Biochemist: A site made of helices and strands mixes greasy side chains, charges and polar backbone, and a binder has to cover the grease without leaving buried polar groups unpaired. Here the target is the cell division protein FtsA from Chloroflexota, possibly just one domain, and the binder is a nanobody.

The target sequence is MKRRQIAAIDVGTSKICTVMADTENGDLRILGVGVVPSRGLQKGMVVNLNEAKEAIRESVSMAENCWL

The starting nanobody is QVQLVESGGGSVQAGGSLRLSCAASGNTSSLNTMGWFRQGPGKEREGVASILILFDVTYYTDSVKGRFTISQDNAKNTIYLQMNSLKPEDTAMYFCAGSRSVNLKLGLPSAYDYWGRGTQVTVSS

Modelled complex:
């Protein structure tokens, strides 16, 4: 009965998606999801670092506050 | 090619603090994500903390939130793990890991391209 926490952040040009999950002996359980529009990025390039940081943190905060 | 070297491990009593360092060398501009994993005796390697280098965005496994802090010094190509309020269950070999991907993946060792050799942390009761 081992639990392992997994989190993934996908930083895309259009959207930033954060997924939080855990596993128990191979069974995946989604704990939260946060999806926000990307800001500060164009075609994979950082054009405004502070906007990009803020958008990523919003995605994470949304996932952490999600009740699934 | 990137080399990762951990330091700062050691023995402390429960409630104590340690600060781990991981110095990166080689083609360090290819590193977009770095993090710390740990492996206790007879246990699977687990993710502890990760950081998106460019964005300075951090993430922690629940068991260390509020006690451990990952940080970086980009001028030195180094990340740190400040470990406070240590518990005996924190005893493990701690590994630094790095990835060329901008996507953070805590808890998935296969997502990391580069690994250090590890530094031992022992917390006695």
């Amino acid at each position: 009965m081992k639990r392992r926490q997994i989190a993934a952040i996908d930083v895309g040009t259009s959207k930033i998606c954060t997924v939080m999950a855990d596993t128990e002996n191979g069974d995946l359980r989604i704990l939260g999801v946060g999806v926000v529009p990307s800001r500060g990025l164009q075609k994979g390039m950082v054009v405004n670092l502070n906007e990009a940081k803020e958008a990523i943190r919003e995605s994470v905060s949304m996932a952490e506050n999600c009740w699934l | 090619q990137v080399q990762l070297v951990e330091s700062g491990g050691g023995s402390v009593q429960a409630g104590g603090s340690l600060r781990l360092s991981c110095a990166a060398s080689g083609n360090t501009s290819s590193l977009n994500t770095m993090g710390w994993f740990r492996q206790g005796p007879g246990k699977e390697r687990e993710g502890v903390a990760s950081i998106l280098i460019l964005f300075d965005v951090t993430y922690y496994t629940d068991s260390v939130k509020g006690r451990f802090t990952i940080s970086q010094d980009n001028a030195k190509n180094t990340i740190y793990l400040q470990m406070n309020s240590l518990k005996p269950e924190d005893t493990a070999m701690y590994f630094c890991a790095g990835s060329r991907s901008v996507n953070l993946k805590l808890g998935l060792p296969s997502a990391y391209d580069y690994w250090g050799r590890g530094t031992q942390v022992t917390v006695s009761s």

Structural biologist: Every structure and every effect on binding here is computed, not measured. Numbering runs sequentially along each chain, with no antibody scheme, and mutations are always in the nanobody. Each variant is built on the incumbent, the best design so far, and compared with it. The model cannot place the starting design reliably on the target.

Biochemist: What comes of Y to D at position 59, in CDR2, with L to K at position 106, in CDR3?

Structural biologist: The variant ranks lower. Charges replace an aromatic and an aliphatic side chain, but neither design docks convincingly, so contacts cannot explain the drop.

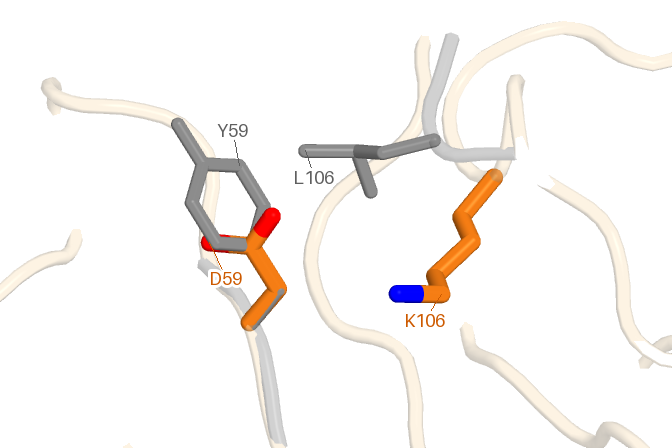
Y to D at position 59 and L to K at position 106, with old side chains gray, new ones orange and no target residue (blue in close-ups) near enough to draw. Only one of the repeated predictions is pictured each time, with dashes for its possible hydrogen bonds; a bond that most other predictions lack is treated as absent in the text.

Biochemist: And D to S at position 56 with Y to F at position 59?

Structural biologist: The predicted effect is negative. CDR2 loses a charge and a hydroxyl on its ring, and there is still no dependable interface to interpret. The starting design stays.

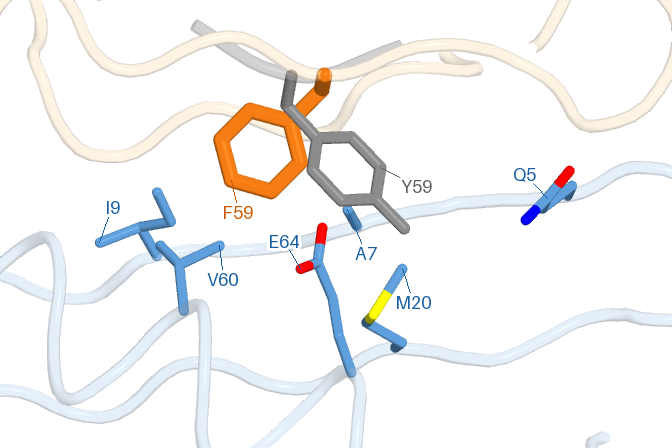
Y to F at position 59, with target Q5, A7, I9, M20, V60 and E64.

Biochemist: Take V to I at position 57, V to N at position 102, N to I at position 103 and L to W at position 108.

Structural biologist: Computed binding goes up sharply, and all four are carried forward. A defined pose appears. In CDR2, I57 rests against the target's helical K53 and I56. In CDR3, N102 makes a backbone hydrogen bond with target I9, and I103 meets target I6. W108 spreads over target I6, A21, D22, T23 and L28 and hydrogen-bonds to the backbone of R4. CDR3 seems to pair with a target strand while nonpolar side chains cover the surface beside it, though no single mutation can be credited.

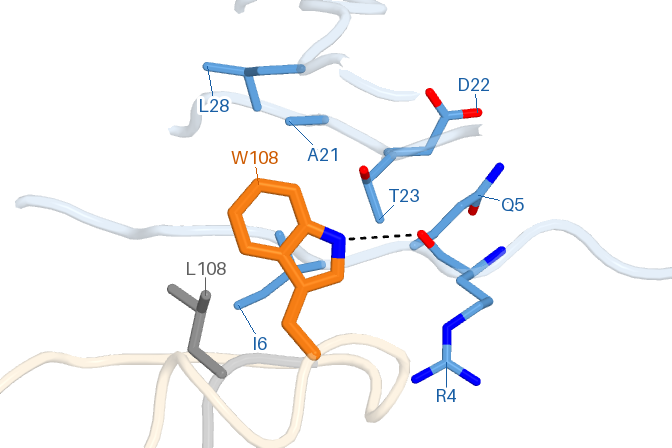
L to W at position 108, with target R4, I6, A21, D22, T23 and L28.

Biochemist: What about G to N at position 107?

Structural biologist: It is predicted to be very damaging. G107 shares a backbone hydrogen bond with target Q5, and with asparagine the model no longer settles on a pose. Glycine takes little room and allows unusual backbone angles, and either property could matter here.

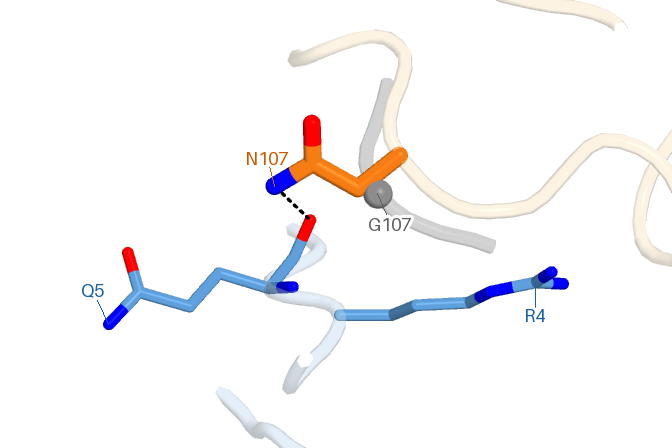
G to N at position 107, beside target R4 and Q5.

Biochemist: Suppose we make K to V at position 105 and L to V at position 106.

Structural biologist: The pair is predicted to be tolerated, ranking about level, so the incumbent stays. K105 lies along target Q5, I6 and M20 and forms a salt bridge with E64, whereas V105 only grazes A7 and A8. L106 just brushes target Q5, while V106 makes a backbone hydrogen bond with A7.

The pose shifts. N102 and I103 lose their hold on the strand, but the nanobody's F55, I57 and Y59 gain contacts with target L41, R57 and A7, respectively. Those gains may offset the losses.

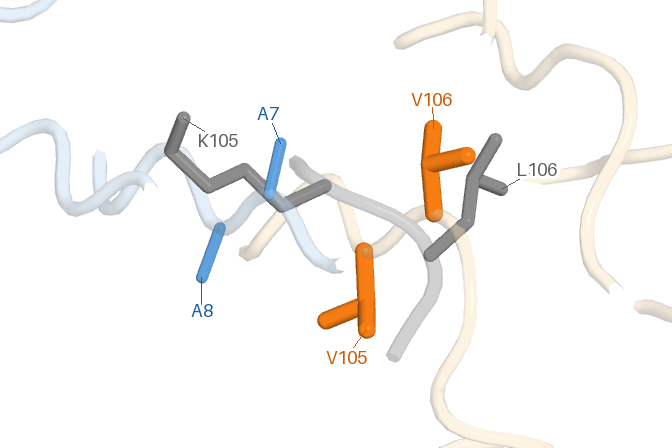
K to V at position 105 and L to V at position 106, superposed on the new pose with target A7 and A8.

Biochemist: How about N to S at position 32, in CDR1, with Y to W at position 112, in CDR3?

Structural biologist: This variant ranks higher and becomes the incumbent. Neither position touches the target consistently, before or after. Elsewhere, the nanobody's R45 gains a hydrogen bond involving backbone with target R4, and K105 loses contact with target I6. The effect may be indirect, as the contacts do not really explain it.

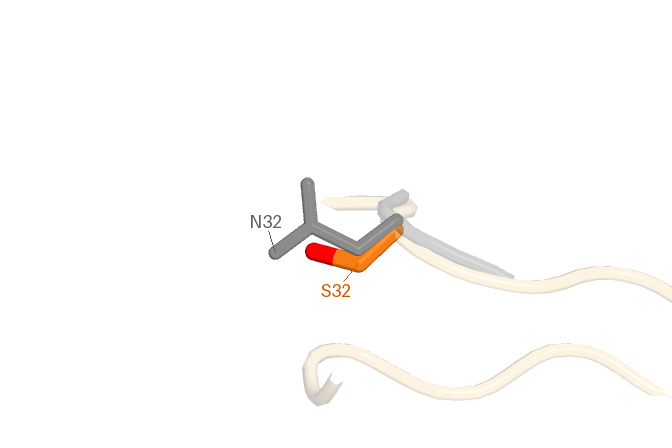
N to S at position 32, with no target residue close enough to draw.

Biochemist: Now L to R at position 52 and G to I at position 107?

Structural biologist: The variant is far less likely to bind, by the model. L52 lightly touches target I9 and G107 pairs with target Q5, but the variant has no reliable placement. Losing the glycine could be enough, so the arginine's share is unknown.

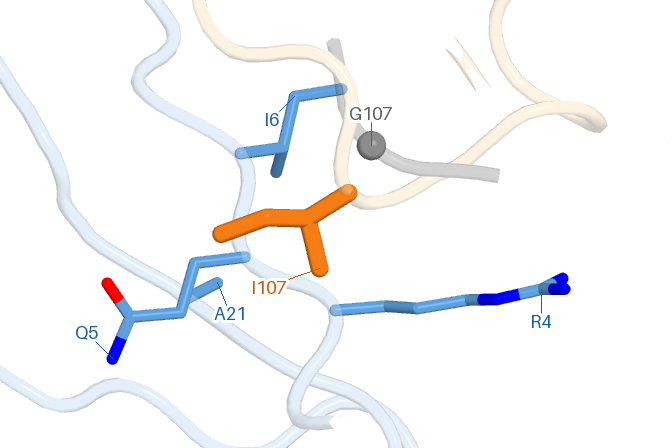
G to I at position 107, overlaid on the incumbent's pose with target R4, Q5, I6 and A21.

Biochemist: What happens with F to E at position 55 and K to R at position 105?

Structural biologist: Computed binding falls steeply, and the pose becomes uncertain. F55 sits in a hydrophobic patch of target V11, V46, A52 and I56, where a carboxylate would probably be costly to bury. K105 hydrogen-bonds to target Q5, lies against A7 and M20 and reaches E64. Arginine keeps the charge but has a broader tip. Either mutation could be responsible.

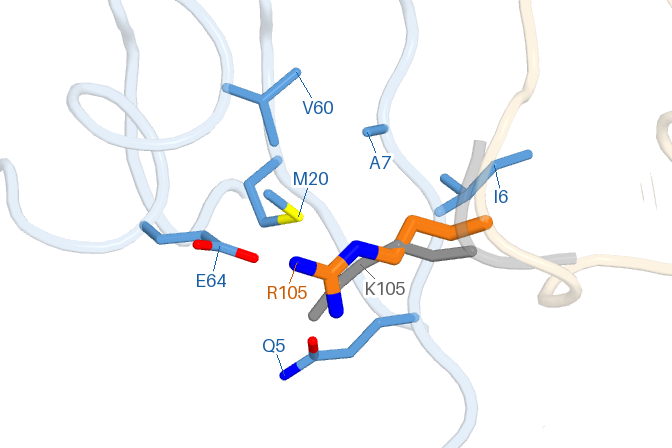
K to R at position 105, overlaid on the incumbent's pose with target Q5, A7, M20 and E64.

Biochemist: And K to I at position 105 alone?

Structural biologist: The predicted effect is strongly negative, with no clear docking. Isoleucine can supply neither lysine's side-chain hydrogen bonding nor its salt bridge to target E64. Valine was tolerated here, but in an earlier incumbent, alongside V106 and in a shifted pose. I infer that lysine matters for this particular arrangement.

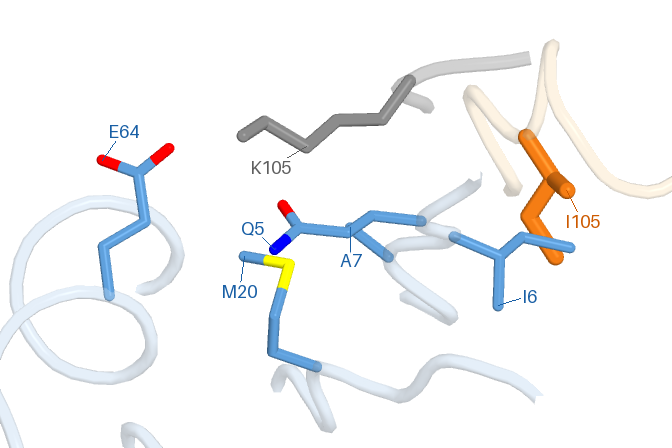
K to I at position 105, overlaid on the incumbent's pose with target Q5, A7, M20 and E64.

Biochemist: What does G to F at position 107 do?

Structural biologist: It ranks far lower. The pose with the backbone bond to target Q5 is no longer predicted with confidence. Since polar asparagine and aromatic phenylalanine each do this alone, the likely problem is bulk or backbone geometry rather than polarity.

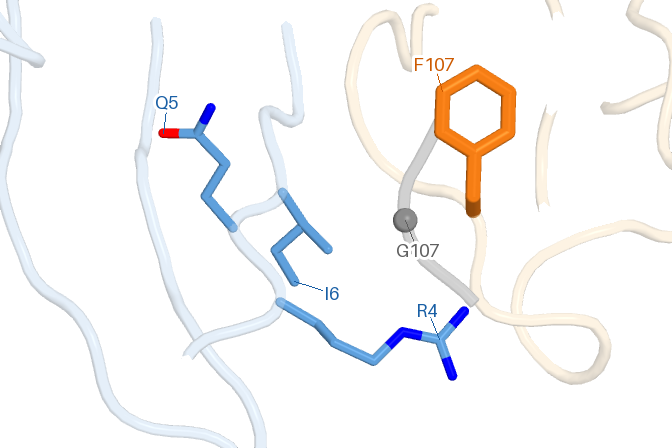
G to F at position 107, beside target R4, Q5 and I6.

Biochemist: Pair F to D at position 55 with G to F at position 107.

Structural biologist: That is predicted to be severely damaging, and the complex is poorly defined. Aspartate looks ill suited to the target's nonpolar patch around V11 and I56, but F107 causes a large drop by itself, so we learn little about position 55.

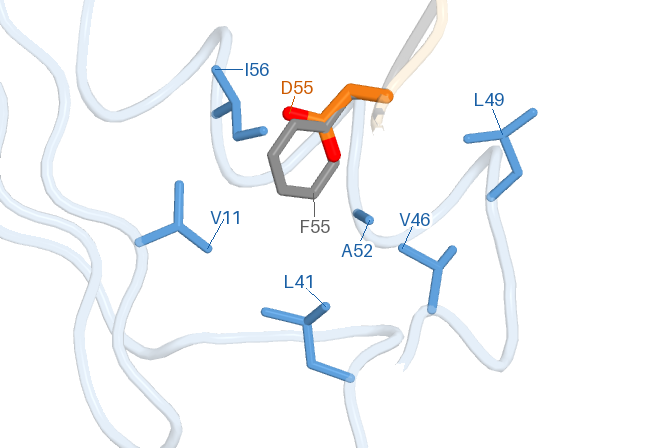
F to D at position 55, overlaid on the incumbent's pose with target V11, V46, A52 and I56.

Biochemist: Consider F to I at position 55, N to Q at position 102, L to F at position 106 and W to F at position 108.

Structural biologist: Computed binding goes down a long way, leaving no trustworthy pose. Each swap keeps its broad chemical class but changes shape. F55 and W108 both shrink, the latter where it covers target R4, I6, D22, T23 and L28. Position 102 lengthens beside target I9, and position 106 grows near Q5. Fit may matter beyond hydrophobicity, but the effects cannot be separated.

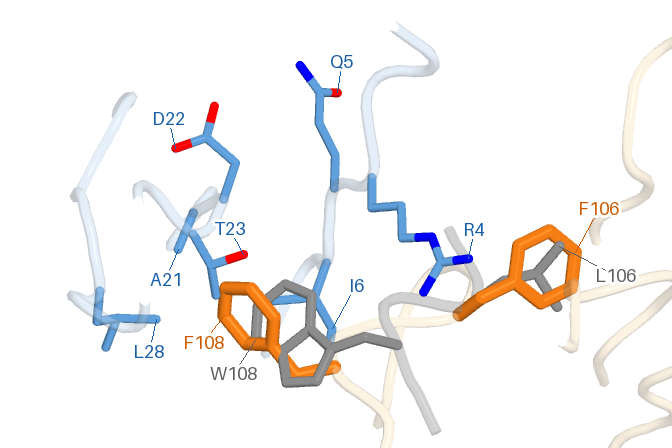
W to F at position 108 and L to F at position 106, overlaid on the incumbent's pose with target R4, Q5, I6, D22, T23 and L28.

Biochemist: What of F to K at position 55, D to L at position 56, I to V at position 57 and L to R at position 106?

Structural biologist: By the model, binding is much less likely, and the placement is unresolved. D56 and L106 only skim target K53 and Q5, respectively. The more plausible costs are a charge in F55's hydrophobic patch and a shorter side chain against target K53 and I56, though neither is tested alone.

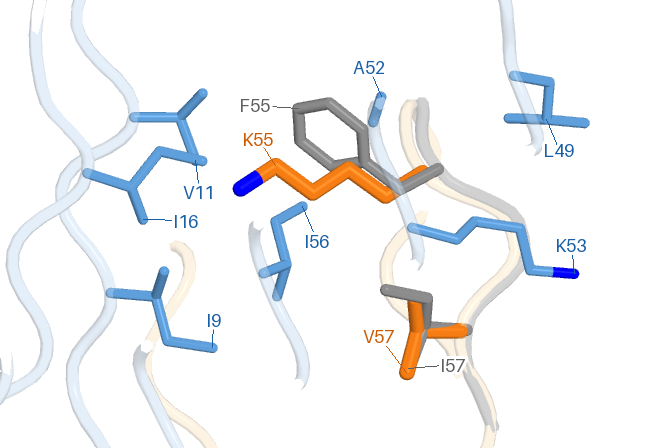
F to K at position 55 and I to V at position 57, overlaid on the incumbent's pose with target V11, A52, K53 and I56.

Biochemist: And reversing a charge, K to E at position 105?

Structural biologist: The variant ranks much lower and has no dependable pose. Where lysine forms a salt bridge with target E64, glutamate would bring like charges together. Repulsion may add to the loss, although uncharged isoleucine also causes a large drop.

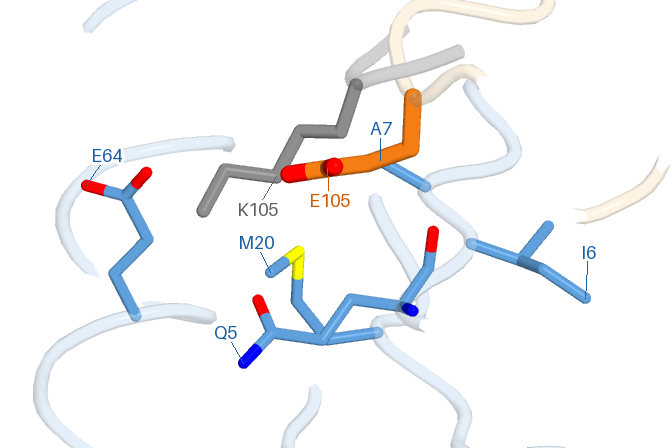
K to E at position 105, with target Q5, A7, M20 and E64.

Biochemist: How does L to P at position 106 fare?

Structural biologist: It is predicted to be advantageous, and it joins the incumbent. Leucine merely brushes target Q5, and proline only brushes Q5 and I6. Next door, however, K105 regains contact with target I6 and adds a backbone hydrogen bond with A7. Proline restricts backbone rotation, so it may hold CDR3 in a shape suited to strand pairing.

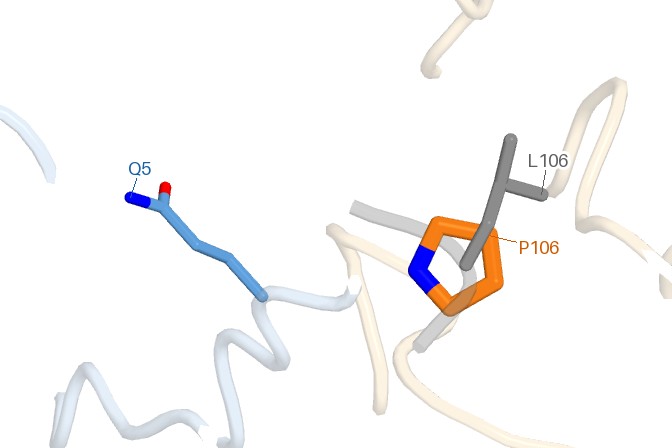
L to P at position 106, beside target Q5.

Biochemist: Take L to F at position 52, D to S at position 56, I to T at position 57 and I to Q at position 103.

Structural biologist: The predicted effect is large and negative, and the docking turns uncertain. L52 and D56 have only glancing contacts, with target I9 and K53. I57, against target K53 and I56, and I103, against target I6, both become polar. Weaker hydrophobic contact is a reasonable guess, with no single culprit established.

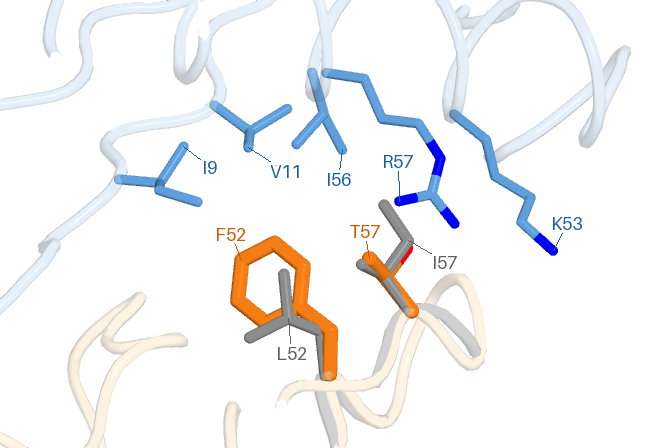
I to T at position 57 and L to F at position 52, overlaid on the incumbent's pose with target I9, K53 and I56.

Biochemist: What about N to E at position 102 with L to K at position 104?

Structural biologist: Computed binding drops heavily, and no firm pose remains. N102 and L104 make backbone hydrogen bonds with target I9 and A7, and they nestle against I9 and V60, respectively. The new residues could in principle keep those bonds, so I suspect the cost lies in putting charges beside nonpolar side chains.

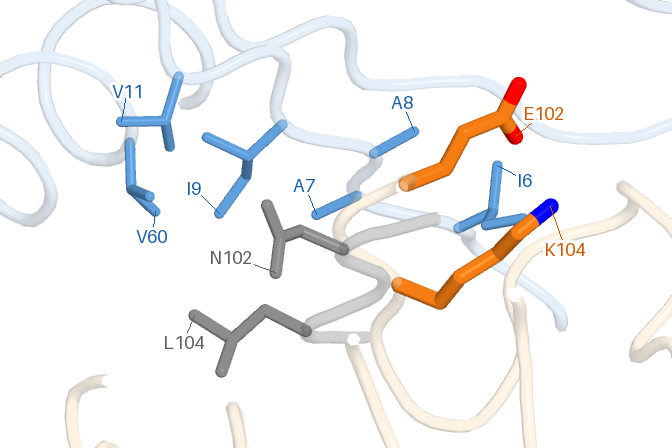
N to E at position 102 and L to K at position 104, overlaid on the incumbent's pose with target A7, I9 and V60.

Biochemist: Which design comes out best overall?

Structural biologist: The one that carries S32, I57, N102, I103, P106, W108 and W112. It ranks far above the start, and its predicted interface is confident.

Its sequence is QVQLVESGGGSVQAGGSLRLSCAASGNTSSLSTMGWFRQGPGKEREGVASILILFDITYYTDSVKGRFTISQDNAKNTIYLQMNSLKPEDTAMYFCAGSRSNILKPGWPSAWDYWGRGTQVTVSS

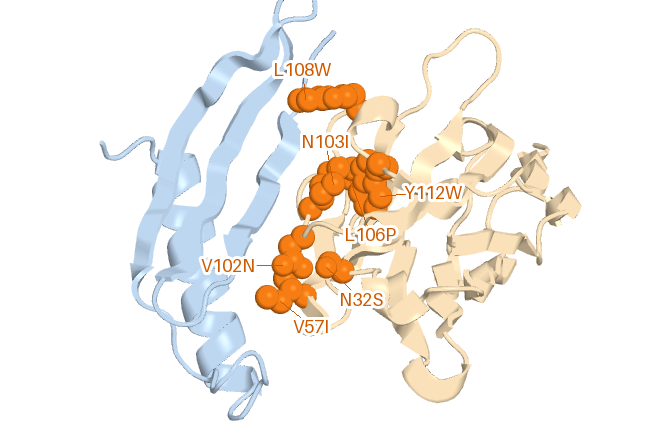
The final complex, with the target pale blue, the nanobody pale orange and side chains that differ from the start as orange spheres.

Biochemist: So what does this target want from a binder?

Structural biologist: The predictions favor a CDR3 that runs along the target's strand, with backbone hydrogen bonds from N102 to I9, from L104 and K105 to A7, and from G107 to Q5. Single mutations support glycine at 107, proline at 106 and, in this pose, lysine at 105, which reaches target E64.

They also favor nonpolar cover around that pairing: I103 on target I6, L104 on V60, and the broad ring of W108 across R4, I6, D22, T23 and L28. From CDR2, L54 meets target V46, F55 covers V11, A52 and I56, and I57 lies against K53 and I56. These side-chain preferences are less certain, because they rest on modelled contacts and combined mutations.

The predictions argue against adding a side chain at 107 or swapping K105 alone for an acidic or aliphatic residue. More tentatively, they disfavor charges at 55, 102 and 104, and smaller or more polar residues at the hydrophobic contacts.